# Redesigning a minibinder for a DUF4174 protein

The target was a DUF4174 domain-containing protein from Imperialibacter.

Target sequence: MGYIAFALMLAIGLGGEKSGDPLEQFAWKNRVILVFHSEKNAAVAAQQLAVLKKDGKEFDDRDLVSGTIADGSKGSIGGKLINTRDAAVLQQRFNPANEDFLVVLIGKDGGVKLKEHTSVSQAAIFDLIDSMPMRRSEMKKNQ

Starting binder: SDKFVDEIEELLPKVGEFIQTVQHEGKNSPEVLRAKITLSVMRDAMDELSKYGSEKAKRVKKELKSYYDELAKYYAKALNN

Modelled complex:
Amino acid sequence: MGYIAFALMLAIGLGGEKSGDPLEQFAWKNRVILVFHSEKNAAVAAQQLAVLKKDGKEFDDRDLVSGTIADGSKGSIGGKLINTRDAAVLQQRFNPANEDFLVVLIGKDGGVKLKEHTSVSQAAIFDLIDSMPMRRSEMKKNQ
Amino acid sequence: SDKFVDEIEELLPKVGEFIQTVQHEGKNSPEVLRAKITLSVMRDAMDELSKYGSEKAKRVKKELKSYYDELAKYYAKALNN
Repeated sequence: MGYIAFALMLAIGLGGEKSGDPLEQFAWKNRVILVFHSEKNAAVAAQQLAVLKKDGKEFDDRDLVSGTIADGSKGSIGGKLINTRDAAVLQQRFNPANEDFLVVLIGKDGGVKLKEHTSVSQAAIFDLIDSMPMRRSEMKKNQ
Repeated sequence: SDKFVDEIEELLPKVGEFIQTVQHEGKNSPEVLRAKITLSVMRDAMDELSKYGSEKAKRVKKELKSYYDELAKYYAKALNN
């Protein structure tokens, strides 16, 4: 890779990984949707995830992974439990105000693409993802 | 060889994704702090692409220019607020 292309890659954050990042394995591979909630809202959070995963093929086609963070202390991502330290890191990064219910969509670049305080529809999430430059490029390669 | 043109073309969707994040997260985002450097590197890339005569190079330059203008507009707005 030539100097200018390499410099551009570094400037946009490609190839720069953060130590201790609970989402490191997903960087540039998956889009992550996290539901942060209080324990009293656990049923609402579970329903939110069920709505988003209703069509598993369309969910997987967008490289989506889902998870929950309960009270900033426990949770799961992609069906795998995460430890308390990682839950606290994600809580501080994405929900520092400790909202009782928060939906966050994280792009493949690790950036926040959506942050909503109420439930979101699957269509809203899929339409937003389908508008993203990397998603549009992915769809062209599949033509 | 047009290897440089291909390298920039491969990066274009990722550049677009970066700009979308900068626009969403606002002036306090770490990505905004890198916007000035990114604009500088994008300008260097466009200057280098201008040395190529192929239609691919012209198309890639045009797309990169569009992203440059978008980020530059946002960055200028952030500095004035």

Every structure and binding outcome here was predicted by computation, and none was measured.

## Round 1: Phe4 to Val

Changing the binder's Phe4 to Val was a predicted step back from the template, meaning the best design so far, here the starting one. Phe4, early in the first helix, had rested against the target's Ile4, whereas the variant could not be placed reliably. Valine may have been too short to fill in for the ring.

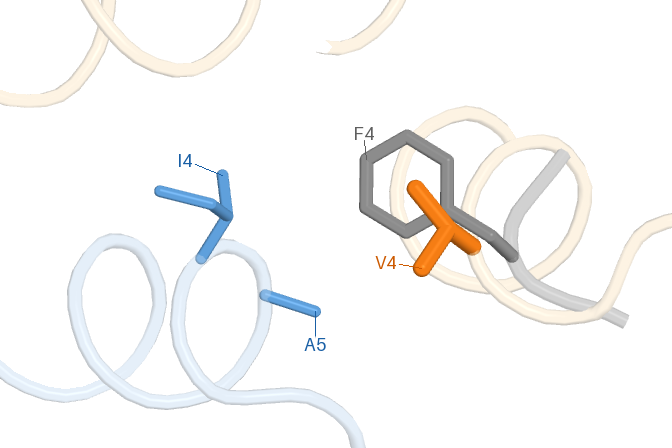
Phe4 to Val beside target Ile4 and Ala5, with the old side chain gray, the new one orange and target residues blue. Throughout, dashed lines are the polar contacts of just the one model drawn; some don't hold up in repeat predictions, and the text doesn't count them.

## Round 2: Phe18 to Gln

With Phe18 changed to Gln, predicted affinity fell sharply. The ring had reached from the first helix to the target's Ile12, and without it no convincing complex emerged. A polar amide was probably a poor partner for that hydrocarbon side chain.

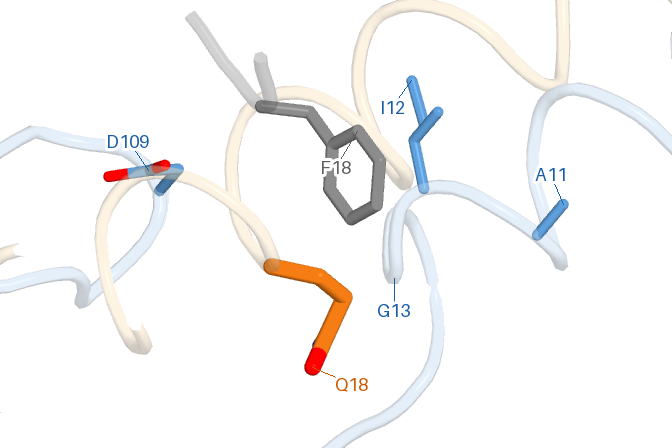
Phe18 to Gln, overlaid on the template's pose, near target Ala11, Ile12 and Asp109.

## Round 3: His24 to Ala

His24 to Ala left the binder's modelled hold about as it was, and the template stood. Histidine had hydrogen-bonded to the backbone of target Val112 and leaned on Val112 and Lys113. Alanine only grazed Val112, and binder Glu25 also lost its bond to that backbone. Both bonds appeared dispensable.

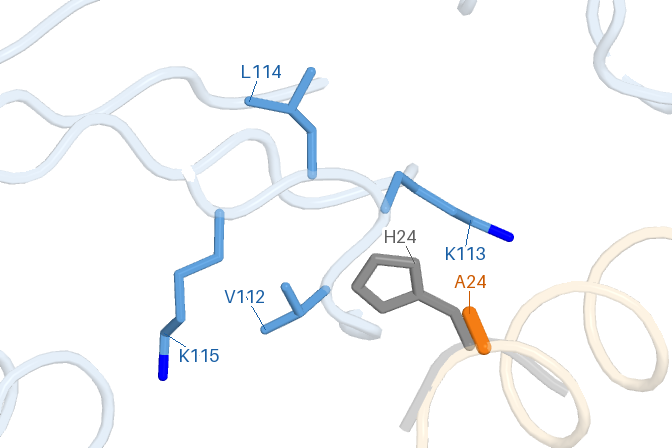
His24 to Ala beside target Val112, Lys113, Leu114 and Lys115.

## Round 4: Phe4 to Val and Glu25 to His

Relative to the template, Phe4 to Val with Glu25 to His was predicted to bind worse. Phe4 had touched target Ile4, and Glu25 had bonded to the backbone of target Val112; the variant's placement was uncertain. Val4 had already been a setback alone, so the effect of His25 remained unclear.

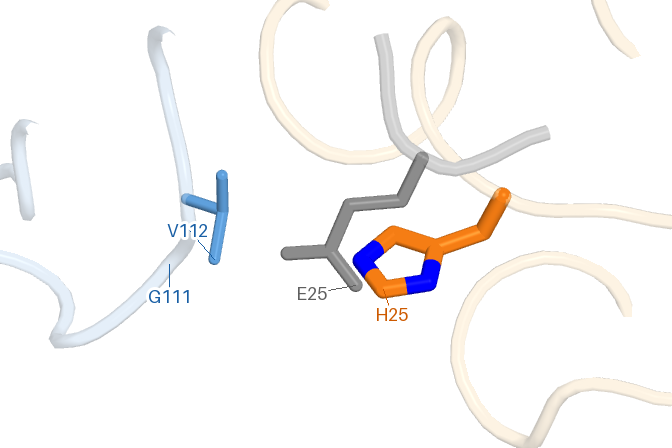
Glu25 to His beside target Gly111 and Val112.

## Round 5: Phe18 to Leu and Arg34 to Glu

Modelled with the target, the variant combining Phe18 to Leu and Arg34 to Glu seemed a far weaker binder. Phe18 had met target Ile12, while Arg34, in the second helix, had hydrogen-bonded to the target backbone at Ala11 and Ile12. No trustworthy arrangement remained, and neither change could be blamed individually.

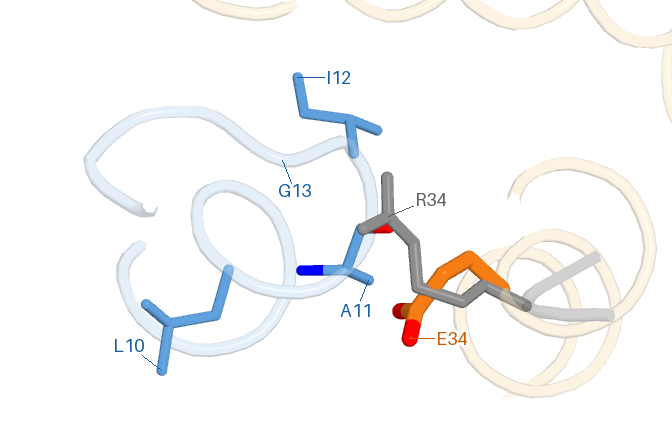
Arg34 to Glu, overlaid on the template's pose, near target Ala11 and Ile12.

## Round 6: Glu17 to Val

Glu17 to Val was a computed regression from the template. From the first helix, Glu17 had formed a salt bridge with target Lys113 and a hydrogen bond to the backbone of target Met134. Valine's side chain could make neither, and the variant found no dependable fit. Those bonds seemingly outweighed any repulsion from the target's nearby Asp109.

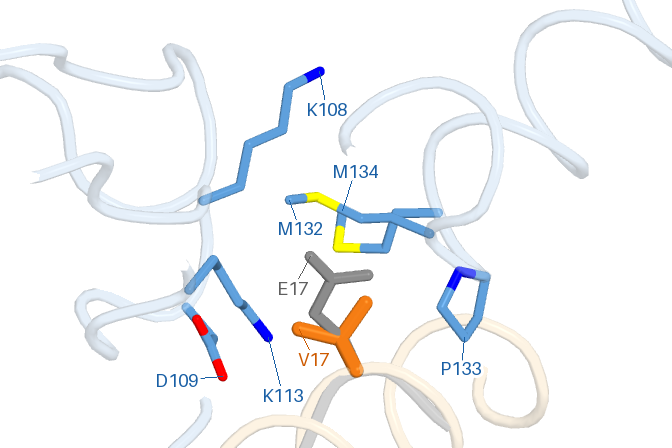
Glu17 to Val, overlaid on the template's pose, near target Asp109, Lys113 and Met134.

## Round 7: Glu48 to Phe

When Glu48 became Phe, predicted affinity held roughly steady, and the change was dropped. Both side chains reached from the second helix to target Ile4. Elsewhere, binder Phe4 traded target Ile4 for Gly2, and binder Glu7 and Ile8 lost touch with target Ala5. These shifts may have cancelled any benefit of a greasier residue.

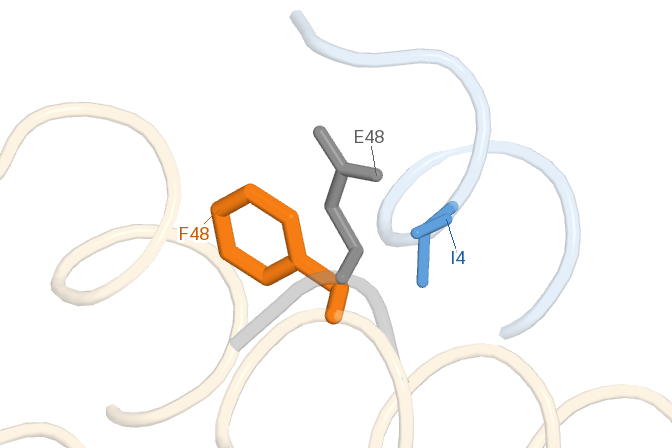
Glu48 to Phe beside target Ile4.

## Round 8: Arg34 to Ser

Arg34 to Ser left the expected grip much the same, so Arg34 stayed. Its hydrogen bonds to the target backbone at Ala11 and Ile12 gave way to a faint touch on Ala11. Arginine thus seemed inessential, although that did not show that round 5's negatively charged glutamate was harmless.

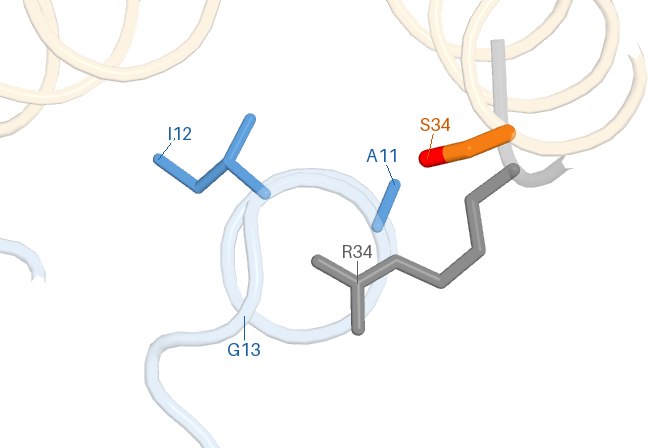
Arg34 to Ser beside target Ala11, Ile12 and Gly13.

## Round 9: Phe18 to Arg

Compared with the template, Phe18 to Arg was predicted to bind far worse. The ring's contact with target Ile12 was gone, and the binder had no clear place to sit. As with glutamine, the likely trouble was a water-loving group facing a nonpolar surface.

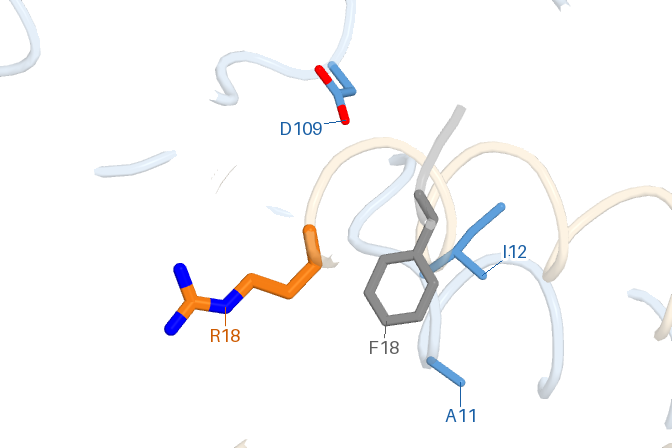
Phe18 to Arg, overlaid on the template's pose, near target Ala11, Ile12 and Asp109.

## Round 10: Glu31 to Arg

The Glu31 to Arg variant looked a stronger binder when modelled, and became the template. Glu31, in the second helix, had made no lasting contact, but arginine hydrogen-bonded to the backbone of target Asp109. Swapping a negative charge for a positive one near that acidic residue may also have helped.

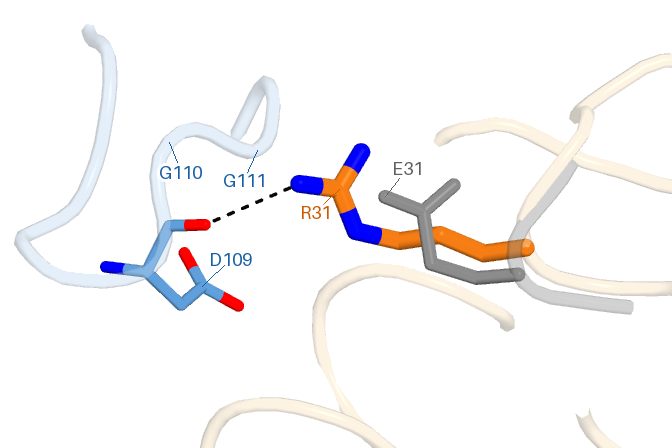
Glu31 to Arg beside target Asp109, Gly110 and Gly111.

## Round 11: His24 to Lys

His24 to Lys was a large predicted setback. In the new template, histidine had lain along target Val112, Lys113 and Leu114, bonding to the backbone of the first two. The lysine variant yielded no credible complex. Since alanine had been tolerated earlier, repulsion from target Lys113 seemed a likelier cause than the missing ring.

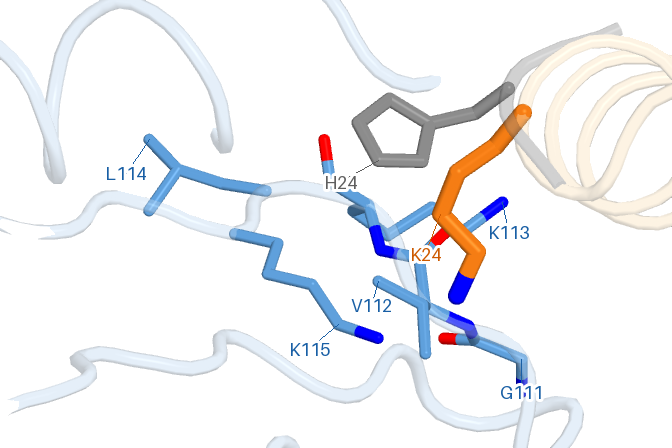
His24 to Lys, overlaid on the template's pose, near target Val112, Lys113 and Lys115.

## Round 12: Val41 to Thr

Changing Val41 to Thr raised predicted affinity, and Thr41 joined Arg31 in the template. Threonine, similar in shape to valine but bearing a hydroxyl, kept this second-helix position against target Ala7 and Leu8. Elsewhere, binder Glu10 lost a salt bridge to target Lys141. The contacts did not explain the gain.

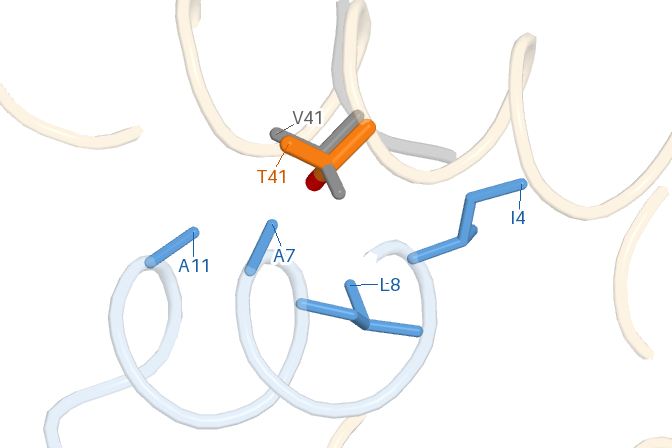
Val41 to Thr beside target Ile4, Ala7, Leu8 and Ala11.

## Round 13: Gln20 to Arg

Gln20 to Arg left the computed hold far looser than the template's. Glutamine, in the first helix, had hydrogen-bonded to target Lys113; with arginine, the binder's position became unreliable. Echoing round 11, a positive charge close to that lysine was plausibly repelled.

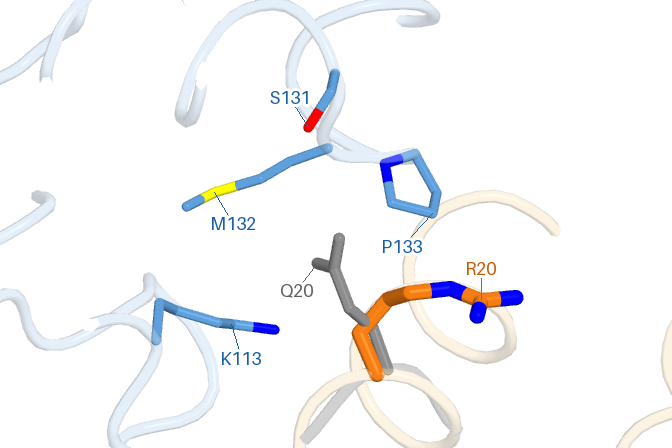
Gln20 to Arg, overlaid on the template's pose, near target Lys113, Ser131 and Met132.

## Round 14: Phe18 to Ile

Relative to the template, Phe18 to Ile was expected to bind better, and it was kept. Isoleucine preserved the contact with target Ile12 and added Trp28 and Asp109, suggesting that a compact, branched hydrophobe fitted better than a flat ring.

Other contacts shifted too. Binder Glu10 regained its bridge to target Lys141, binder Glu17 met target Met132, and binder Arg31 bonded to the backbone of target Ile12. Meanwhile, the binder's Leu11, Val15 and Gln20 lost their respective links to target Ala5, Leu8 and Lys113.

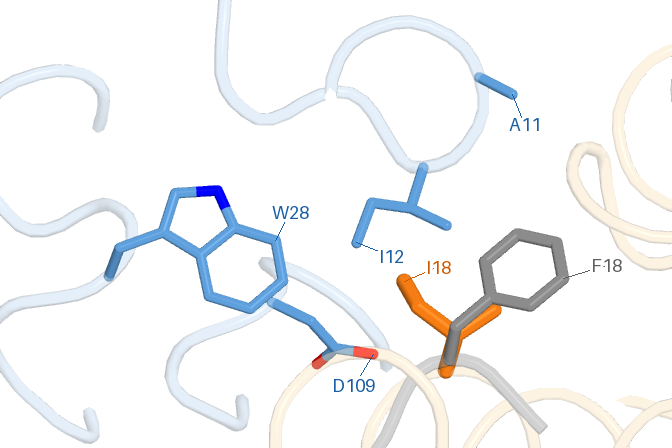
Phe18 to Ile beside target Ala11, Ile12, Trp28 and Asp109.

## Round 15: Gln20 to Val and His24 to Glu

The variant pairing Gln20 to Val with His24 to Glu was modelled as a stronger binder, and both changes were carried forward. Val20 gave up glutamine's hydrogen bond to target Ser131, stayed against Met132 and added Pro133. Glu24 still touched target Val112 and Lys113 but lacked histidine's backbone bond and its contact with Leu114. Binder Glu25 also settled against target Val112.

Valine may have suited its nonpolar neighbours, and glutamate the nearby positive charge, but neither was tested alone.

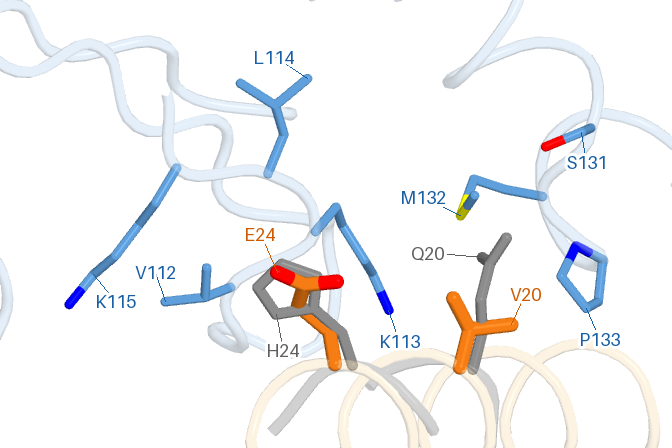
Gln20 to Val and His24 to Glu beside target Val112, Lys113, Met132 and Pro133.

## Round 16: Phe4 to Tyr

Phe4 to Tyr was a predicted decline from the template. Phenylalanine had by now covered target Ile4 and Ala5, while tyrosine met only Ile4. Its added hydroxyl may have sat awkwardly on this nonpolar stretch of helix.

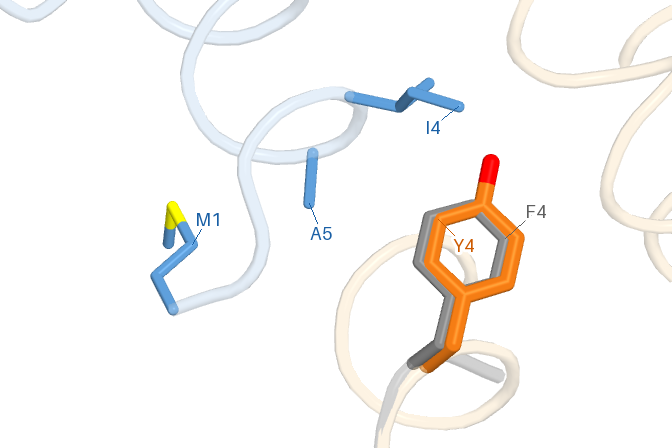
Phe4 to Tyr beside target Met1, Ile4 and Ala5.

## Round 17: Pro13 to Val

With Pro13 changed to Val, computed affinity dropped steeply. Proline had nestled against target Met134 and Ser137, and the variant lacked a well-defined binding mode. Proline's ring restricts the backbone, so it may have shaped the first helix in a way valine could not.

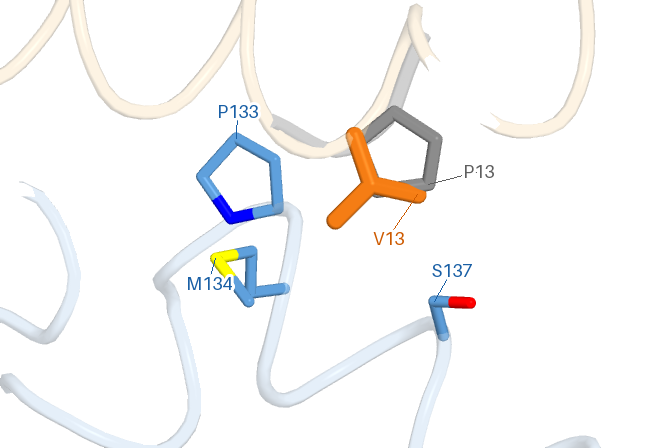
Pro13 to Val, overlaid on the template's pose, near target Pro133, Met134 and Ser137.

## Round 18: Lys14 to Glu and Glu17 to Lys

Together, Lys14 to Glu and Glu17 to Lys left the predicted grip much looser. Lys14 had lain against target Ile12, Trp28 and Met134, and Glu17 had paired with target Lys113. With the charges swapped, no reliable complex formed. Turning a salt bridge into a repulsion was a plausible cause, though the two effects could not be separated.

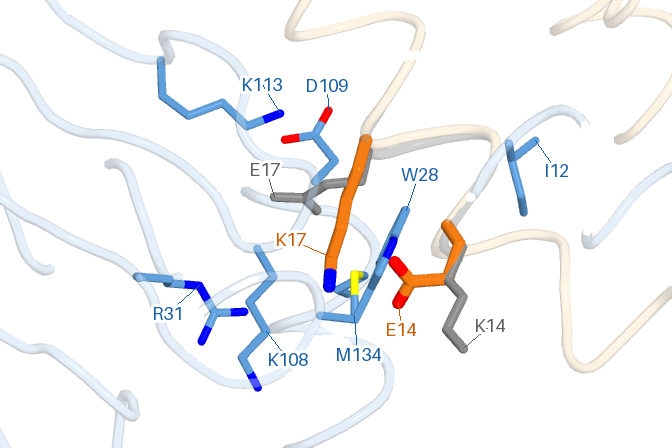
Lys14 to Glu and Glu17 to Lys, overlaid on the template's pose, near target Trp28, Asp109, Lys113 and Met134.

## Round 19: Leu11 to Ser

Against the template, Leu11 to Ser was predicted to bind worse. Leucine, in the first helix, had pressed against target Leu8 and Met9, whereas serine merely brushed those residues and Ile12. It was probably too small and polar to cover that greasy surface.

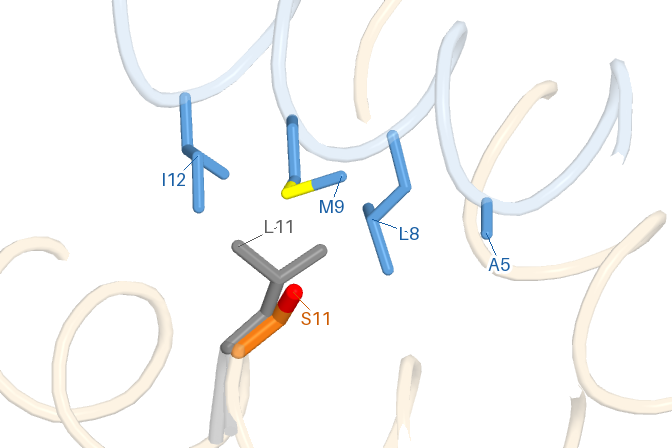
Leu11 to Ser beside target Ala5, Leu8, Met9 and Ile12.

## The final design

The best design came from round 15 and carried Phe18 to Ile, Gln20 to Val, His24 to Glu, Glu31 to Arg and Val41 to Thr. It was predicted to bind far better than the starting binder, with a confidently modelled interface.

Final binder: SDKFVDEIEELLPKVGEIIVTVQEEGKNSPRVLRAKITLSTMRDAMDELSKYGSEKAKRVKKELKSYYDELAKYYAKALNN

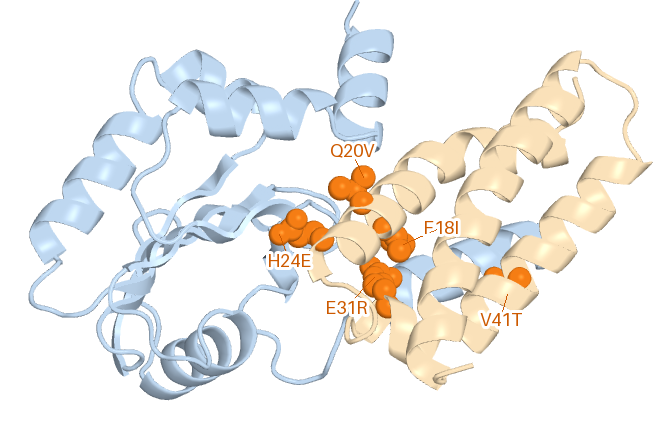
The final complex, with the target pale blue, the binder pale orange and the changed side chains as orange spheres.

## What this target wants from a binder

Along the target's greasy N-terminal helix, the predictions favored nonpolar binder residues: Phe4 over valine or tyrosine, Leu11 over serine, and Ile18 over phenylalanine where target Ile12 met Trp28. Glutamine and arginine at position 18 fared especially badly. Binder Thr41 was an unexplained exception to this nonpolar preference.

Around the target's Asp109 and Lys113, they favored complementary polar groups: binder Glu17 bridging to the lysine, and binder Arg31 reaching the aspartate's backbone. Binder Val20 and Glu24 did well as a pair. The thing to avoid was positive charge near target Lys113, since every variant adding it at binder position 17, 20 or 24 was predicted to bind far worse.

The predictions also favored keeping binder Pro13 against target Met134, and perhaps its neighbour Lys14, which was never changed alone. Binder positions 34 and 48 looked more forgiving, accepting serine and phenylalanine respectively with little computed effect.